Client: The target is the transcriptional repressor SdpR, from Bacillota: MIDLVRIFHALSNSIRVDILLIISNKNLTAGEIASHFKLEKATISYHLSLLKMSKLITSSRHKNYIYYSINRDTFVEVIGWLDKFRI

The starting nanobody, numbered sequentially along its chain, is: QVQLQESGGGLVQPGGSLRLSCAASGRIFIFGGAGWFRQAPGKGREFVASISGLDGSTDYTDSVKGRFTISRDNAKNTMYLQMNNLKPEDTATYYCARSNLLLGMRGEEHYDHWGQGTQVTVSS

Predicted starting complex, target first:
């Protein structure tokens, strides 16, 4: 069961939306994601934690790194709910 | 799709001013970041200025800071670059660009739509 309120809260920030767009078709480490922003790595990690708690992203370990990617199942659920507002 | 058209370029003496305009038409992502880039002959395209979509925060390359001001008018779908105290090294073709990201980024790879450019020449 997805938590729509947590998802909308996670989406209500420009940095988090841009993180989602940057990783939309790829898996990136926190360092790679941070390189796109003029922000400290700790700030990016905080935003990644919010996105992960909302299940909009997932993480996986490969060798010595953690990679972040879009959680497509969550987006399918959100899009399905939003579709109620189309004719 | 989105179409961008620069205007306001020209020939100006050192110390002069120009205001560039970038009019957008089509289905615009009004929340997207926007920016200005420039390219001198034989050189790569370089970042000049950017403005973020929602909060309007701005960024400038060091060589133009204090002399150039980026702004936008969302009602007119137009972005501006006010260029004061122009120097010969500012001579370039200036391009406006729009992003599908919300923040205004320095890297040109983050911009999805580009104008055709307007020439700015600073010469005595």
């Amino acid at each position: 069961m997805i938590d729509l309120v947590r998802i909308f809260h996670a989406l209500s920030n420009s940095i988090r939306v841009d993180i989602l767009l940057i990783i939309s078709n790829k898996n990136l480490t926190a360092g790679e994601i941070a390189s796109h922003f003029k922000l400290e790595k700790a700030t990016i990690s905080y935003h990644l934690s919010l996105l992960k708690m909302s299940k909009l992203i997932t993480s996986s370990r490969h060798k010595n790194y953690i990679y972040y990617s879009i959680n497509r199942d969550t987006f399918v659920e959100v899009i399905g709910w939003l579709d109620k507002f189309r004719i | 799709q989105v179409q961008l058209q620069e205007s306001g370029g020209g020939l100006v003496q050192p110390g002069g001013s120009l205001r560039l305009s970038c009019a957008a038409s089509g289905r615009i992502f009004i929340f997207g970041g926007a920016g200005w880039f420039r390219q001198a002959p034989g050189k790569g395209r370089e970042f000049v200025a950017s403005i973020s979509g929602l909060d309007g925060s701005t960024d400038y390359t060091d060589s133009v800071k204090g002399r150039f001001t980026i702004s936008r008018d969302n009602a007119k779908n137009t972005m501006y670059l006010q260029m004061n105290n122009l120097k010969p090294e500012d001579t370039a073709t200036y391009y406006c660009a729009r992003s599908n990201l919300l923040l205004g980024m320095r890297g040109e790879e983050h911009y999805d739509h580009w104008g055709q450019g307007t020439q700015v020449t600073v010469s005595s």

Consultant: Every structure and outcome here is a computational prediction, and none comes from an assay.

Client: For the first round, is Leu103Lys in the binder deleterious to binding?

Consultant: Yes, it is predicted to be. Leu103, in CDR3, rests against the target's Ser14, Ile15 and Phe37, and its backbone hydrogen-bonds to Asp18. With lysine, no reliable bound arrangement emerges. A charge probably suits this largely nonpolar patch poorly.

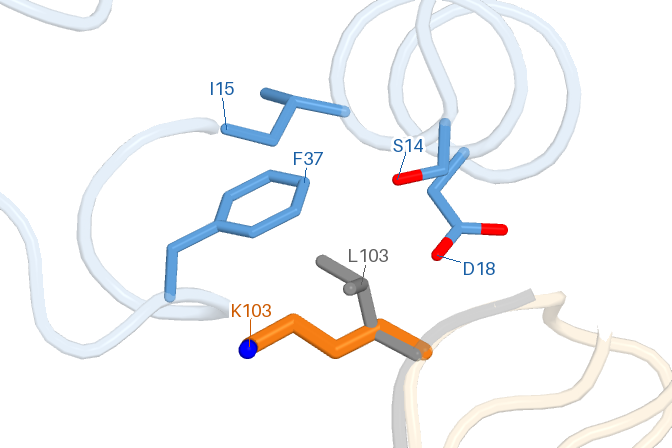
Leu103Lys near the target's Ser14, Ile15, Asp18 and Phe37, with the old side chain gray, the new one orange and target residues blue. Each close-up shows one of several predicted models, with close polar atoms joined by dashes; the description keeps to bonds found in a majority of the models.

Client: Tell me whether Leu101Glu+Leu102Arg+Arg106Lys affects binding.

Consultant: It seems to: predicted binding weakens. In CDR3, Leu101 covers the target's Asp18, Leu21 and Ile22, while Leu102 meets Ser14, Val17 and Asp18. Charging both plausibly spoils that fit, and lysine keeps position 106 positive, where arginine sits near the target's Lys38. The variant's placement is uncertain, and the edits can't be judged separately.

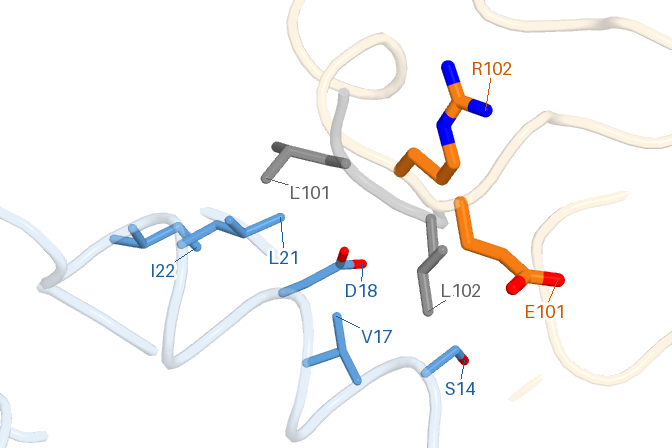
Leu101Glu and Leu102Arg with the target's Ser14, Val17, Asp18, Leu21 and Ile22.

Client: Is Asn100Ser+Leu102Gly expected to increase affinity?

Consultant: No; a decrease is expected. The binder's Asn100 only grazes the target's Leu21, whereas glycine removes the whole side chain lying against Ser14 and Val17. That loss, or a floppier loop, may be why the complex is poorly defined.

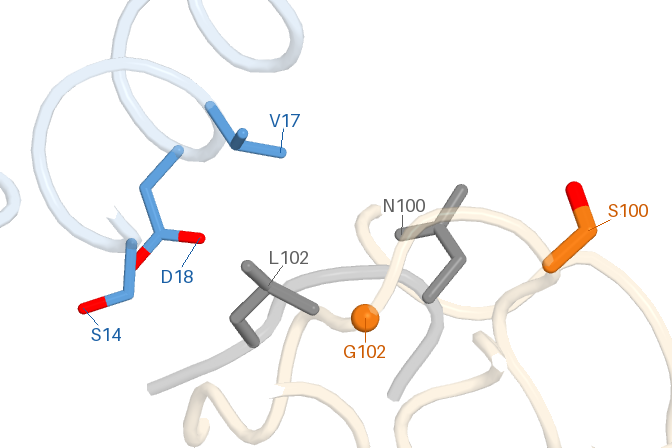
Asn100Ser and Leu102Gly with the target's Ser14, Val17 and Asp18.

Client: Is Leu54Asp deleterious?

Consultant: No; it is predicted to be advantageous, and this design becomes the current lead. Leu54, in CDR2, hardly reaches the target's Ser14. Aspartate sits against that serine and hydrogen-bonds to it, suggesting that this spot prefers a polar partner.

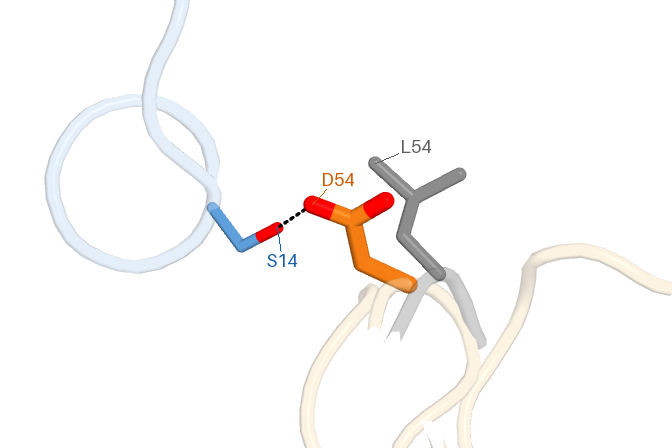
Leu54Asp with the target's Ser14.

Client: Tell me whether Leu101Val+Arg106Tyr changes binding.

Consultant: It seems to: predicted binding weakens sharply, with no dependable docking. Valine may be too short to span the target's Asp18, Leu21 and Ile22 as leucine does. Tyrosine removes a positive charge from the binder but adds a bulky ring, so either edit could contribute.

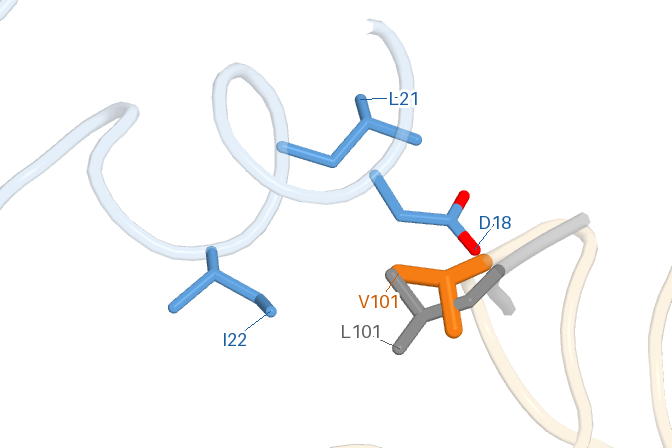
Leu101Val with the target's Asp18, Leu21 and Ile22.

Client: Is His110Phe expected to raise affinity?

Consultant: No; it is expected to fall. His110, in CDR3, both touches and hydrogen-bonds to the target's His36. Phenylalanine keeps a ring but has no polar group to make that bond, a likely reason the binder no longer settles convincingly.

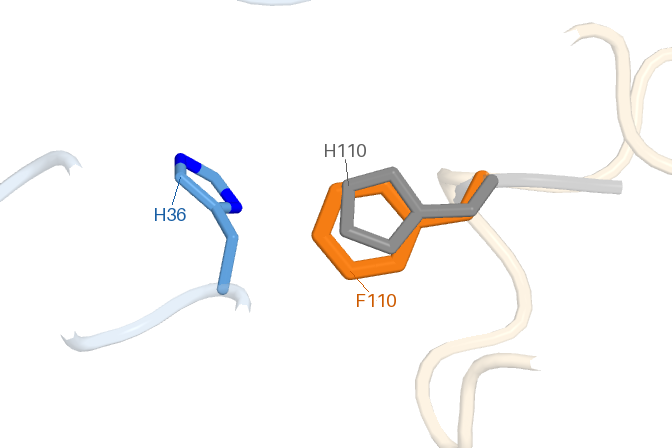
His110Phe with the target's His36.

Client: Is Met105Phe+His110Tyr deleterious?

Consultant: No; the prediction improves, and both edits enter the current lead. Phe105 in CDR3 takes over methionine's contact with the target's Phe37, now pairing two aromatic rings. Tyr110 keeps the contact and hydrogen bond with His36, offering a hydroxyl that phenylalanine lacks. Neither edit can take the credit alone.

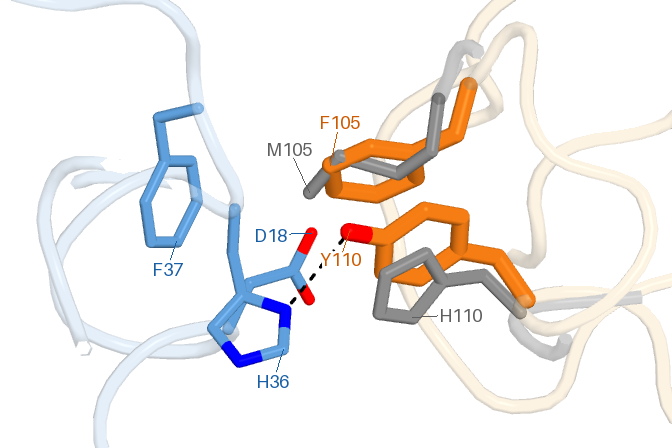
Met105Phe and His110Tyr with the target's Asp18, His36 and Phe37.

Client: Tell me whether Glu109Arg affects binding.

Consultant: It doesn't appear to in the prediction, so the current lead keeps glutamate. Glu109, in CDR3, has no lasting contact with the target, and arginine merely brushes His36. The position is probably too peripheral for the charge reversal to matter.

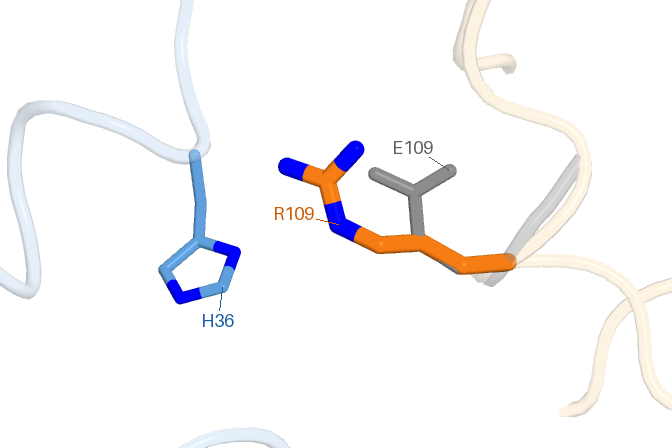
Glu109Arg with the target's His36.

Client: Is Asp54Lys+Asn100Val+Leu102Val expected to increase affinity?

Consultant: No; a large decrease is expected, and the binder's position becomes unclear. Lysine replaces the carboxylate that bonds to the target's Ser14, and Val102 has less reach than leucine toward Ser14 and Val17. Both could hurt, and Val100 might disturb the loop despite asparagine's marginal contact with the target.

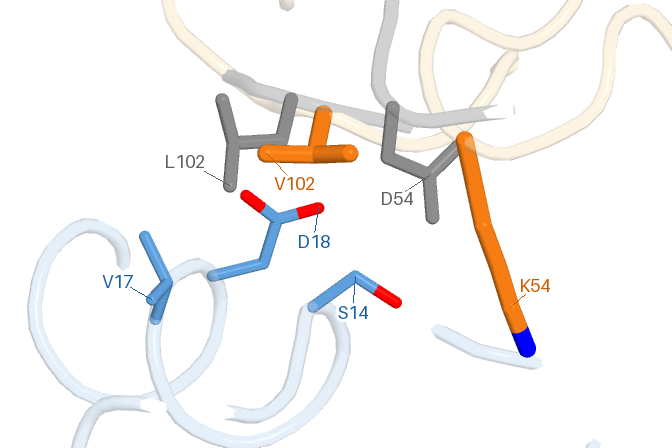
Asp54Lys and Leu102Val with the target's Ser14, Val17 and Asp18.

Client: Is Leu102Met+Leu103Ile deleterious?

Consultant: Yes, it is predicted to be, although both backbone hydrogen bonds to the target's Asp18 survive. Met102 keeps Ser14 and Val17 and also leans on Asp18. Ile103 keeps Ile15 and Phe37 but no longer nestles against Ser14 and Asp18. Side-chain shape may matter here as well as hydrophobicity.

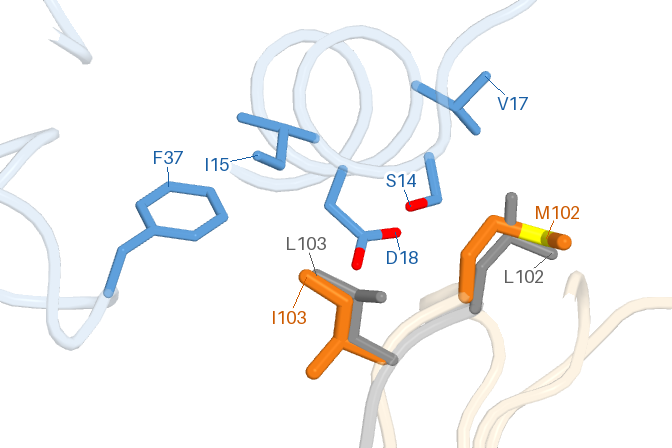
Leu102Met and Leu103Ile with the target's Ser14, Ile15, Val17, Asp18 and Phe37.

Client: Tell me whether Asp54Leu+Leu101Phe+Phe105Gly affects binding.

Consultant: It seems to: predicted binding weakens greatly, leaving no trustworthy complex. Leu54 undoes the earlier gain at the target's Ser14, and Gly105 removes the ring facing Phe37. Those losses could mask whatever phenylalanine does at 101, where leucine now touches Asp18 and Leu21.

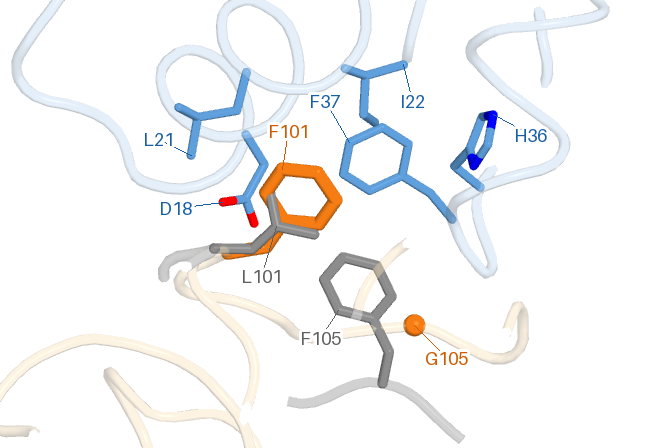
Leu101Phe and Phe105Gly with the target's Asp18, Leu21, Ile22, His36 and Phe37.

Client: Is Leu102Ile+Phe105Asp expected to strengthen binding?

Consultant: No; a steep drop is expected, without a clear binding mode. Aspartate puts a charge where the binder's ring meets the target's nonpolar Phe37. Isoleucine branches closer to the backbone than leucine, which could upset the fit against Ser14 and Val17 or the backbone bond to Asp18.

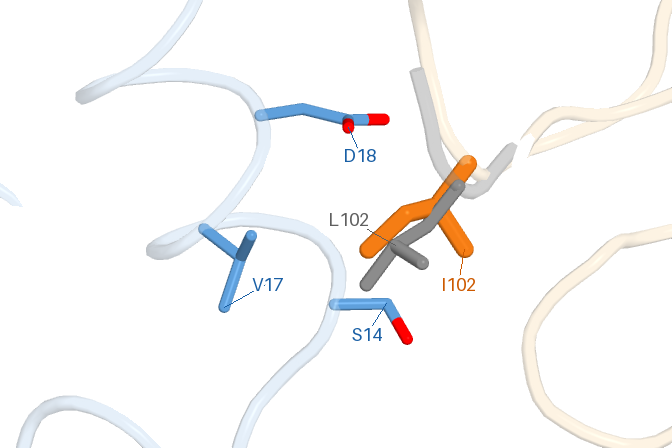
Leu102Ile with the target's Ser14, Val17 and Asp18.

Client: Is Gly33Ala+Leu101Phe+Arg106Gln deleterious?

Consultant: No; it is predicted to help, and all three edits join the current lead. Phe101 keeps the target's Asp18 and Leu21 and regains Ile22, which leucine reaches in the starting design. Position 33, in CDR1, and position 106 make no consistent target contact before or after. The larger ring is a plausible cause, but indirect effects from the other two remain possible. Phe101's earlier poor showing probably reflects its companion edits.

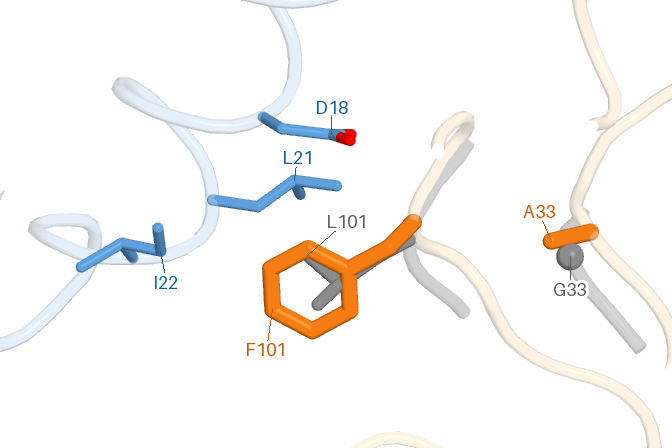
Gly33Ala and Leu101Phe with the target's Asp18, Leu21 and Ile22.

Client: Tell me whether Asp54Glu affects binding.

Consultant: It seems to: modelled binding weakens. Glutamate still touches and hydrogen-bonds to the target's Ser14, so the contacts don't explain the decline. Its longer, more flexible side chain may cost more to hold in place.

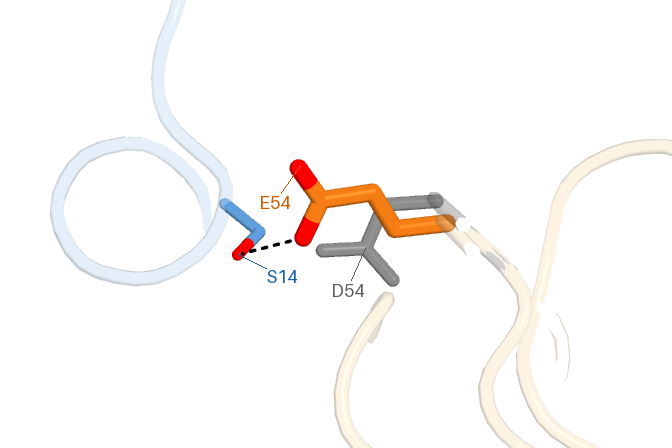
Asp54Glu with the target's Ser14.

Client: Is Asp54Glu+Leu103Gly expected to increase affinity?

Consultant: No; a decrease is expected. Glu54 again keeps its bond to the target's Ser14. Gly103 retains the backbone bond to Asp18, which needs no side chain, but loses leucine's contact with Phe37. Since Glu54 is already unfavorable alone, glycine's share is uncertain.

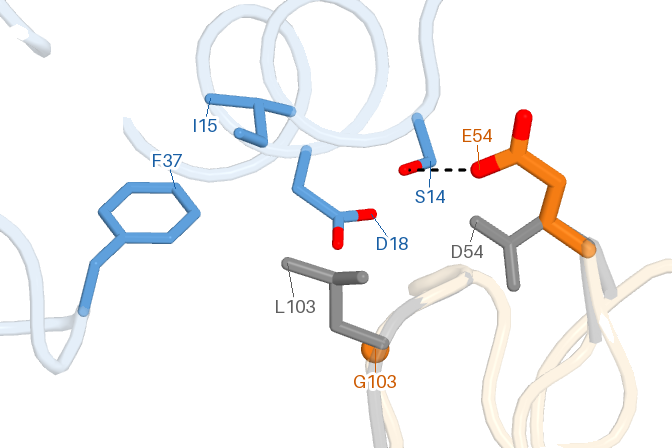
Asp54Glu and Leu103Gly with the target's Ser14, Ile15, Asp18 and Phe37.

Client: Is Phe101Ser+Leu102Ser+Phe105Trp deleterious?

Consultant: Yes, severely so in the prediction, and no credible bound structure results. Two small polar serines replace the side chains covering the target's Val17, Leu21 and Ile22, which probably strips away much of the hydrophobic contact. Whether tryptophan alone would suit Phe37 remains open.

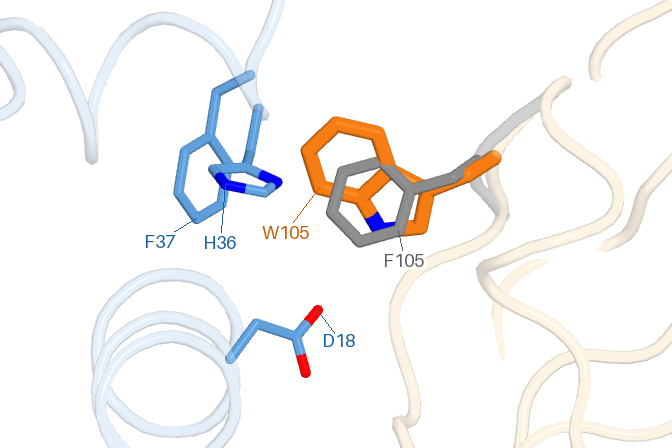
Phe105Trp, laid onto the earlier design's pose, with the target's Asp18, His36 and Phe37.

Client: Which design is best overall?

Consultant: The one carrying Gly33Ala+Leu54Asp+Leu101Phe+Met105Phe+Arg106Gln+His110Tyr. Its predicted binding is far better than the starting design's, though confidence in the modelled interface is only moderate.

Its sequence is: QVQLQESGGGLVQPGGSLRLSCAASGRIFIFGAAGWFRQAPGKGREFVASISGDDGSTDYTDSVKGRFTISRDNAKNTMYLQMNNLKPEDTATYYCARSNFLLGFQGEEYYDHWGQGTQVTVSS

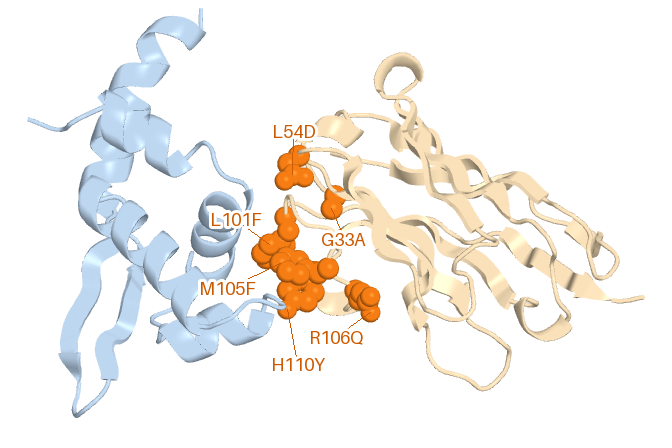
The whole final complex, with the target pale blue, the binder pale orange and side chains that differ from the start as orange spheres.

Client: What does this target want from a binder?

Consultant: The predictions favor a hydrophobic CDR3 laid across the target's helical surface from Ser14 to Ile22 and onto the loop residue Phe37. The binder's Phe101 covers Asp18, Leu21 and Ile22, Leu102 meets Ser14 and Val17, and Leu103 and Phe105 share Phe37. The backbone at 102 and 103 hydrogen-bonds to Asp18, so that target charge is met without a positive side chain.

Around this core, they favor polar partners: a short aspartate at binder position 54 for the target's Ser14, and a hydrogen-bonding ring such as tyrosine at 110 for His36.

They disfavor charged or very small residues at binder positions 101, 102, 103 and 105, and even conservative replacements for the two leucines, though most of that evidence comes from combined edits. Leucine or glutamate at 54 and phenylalanine at 110 are also best avoided.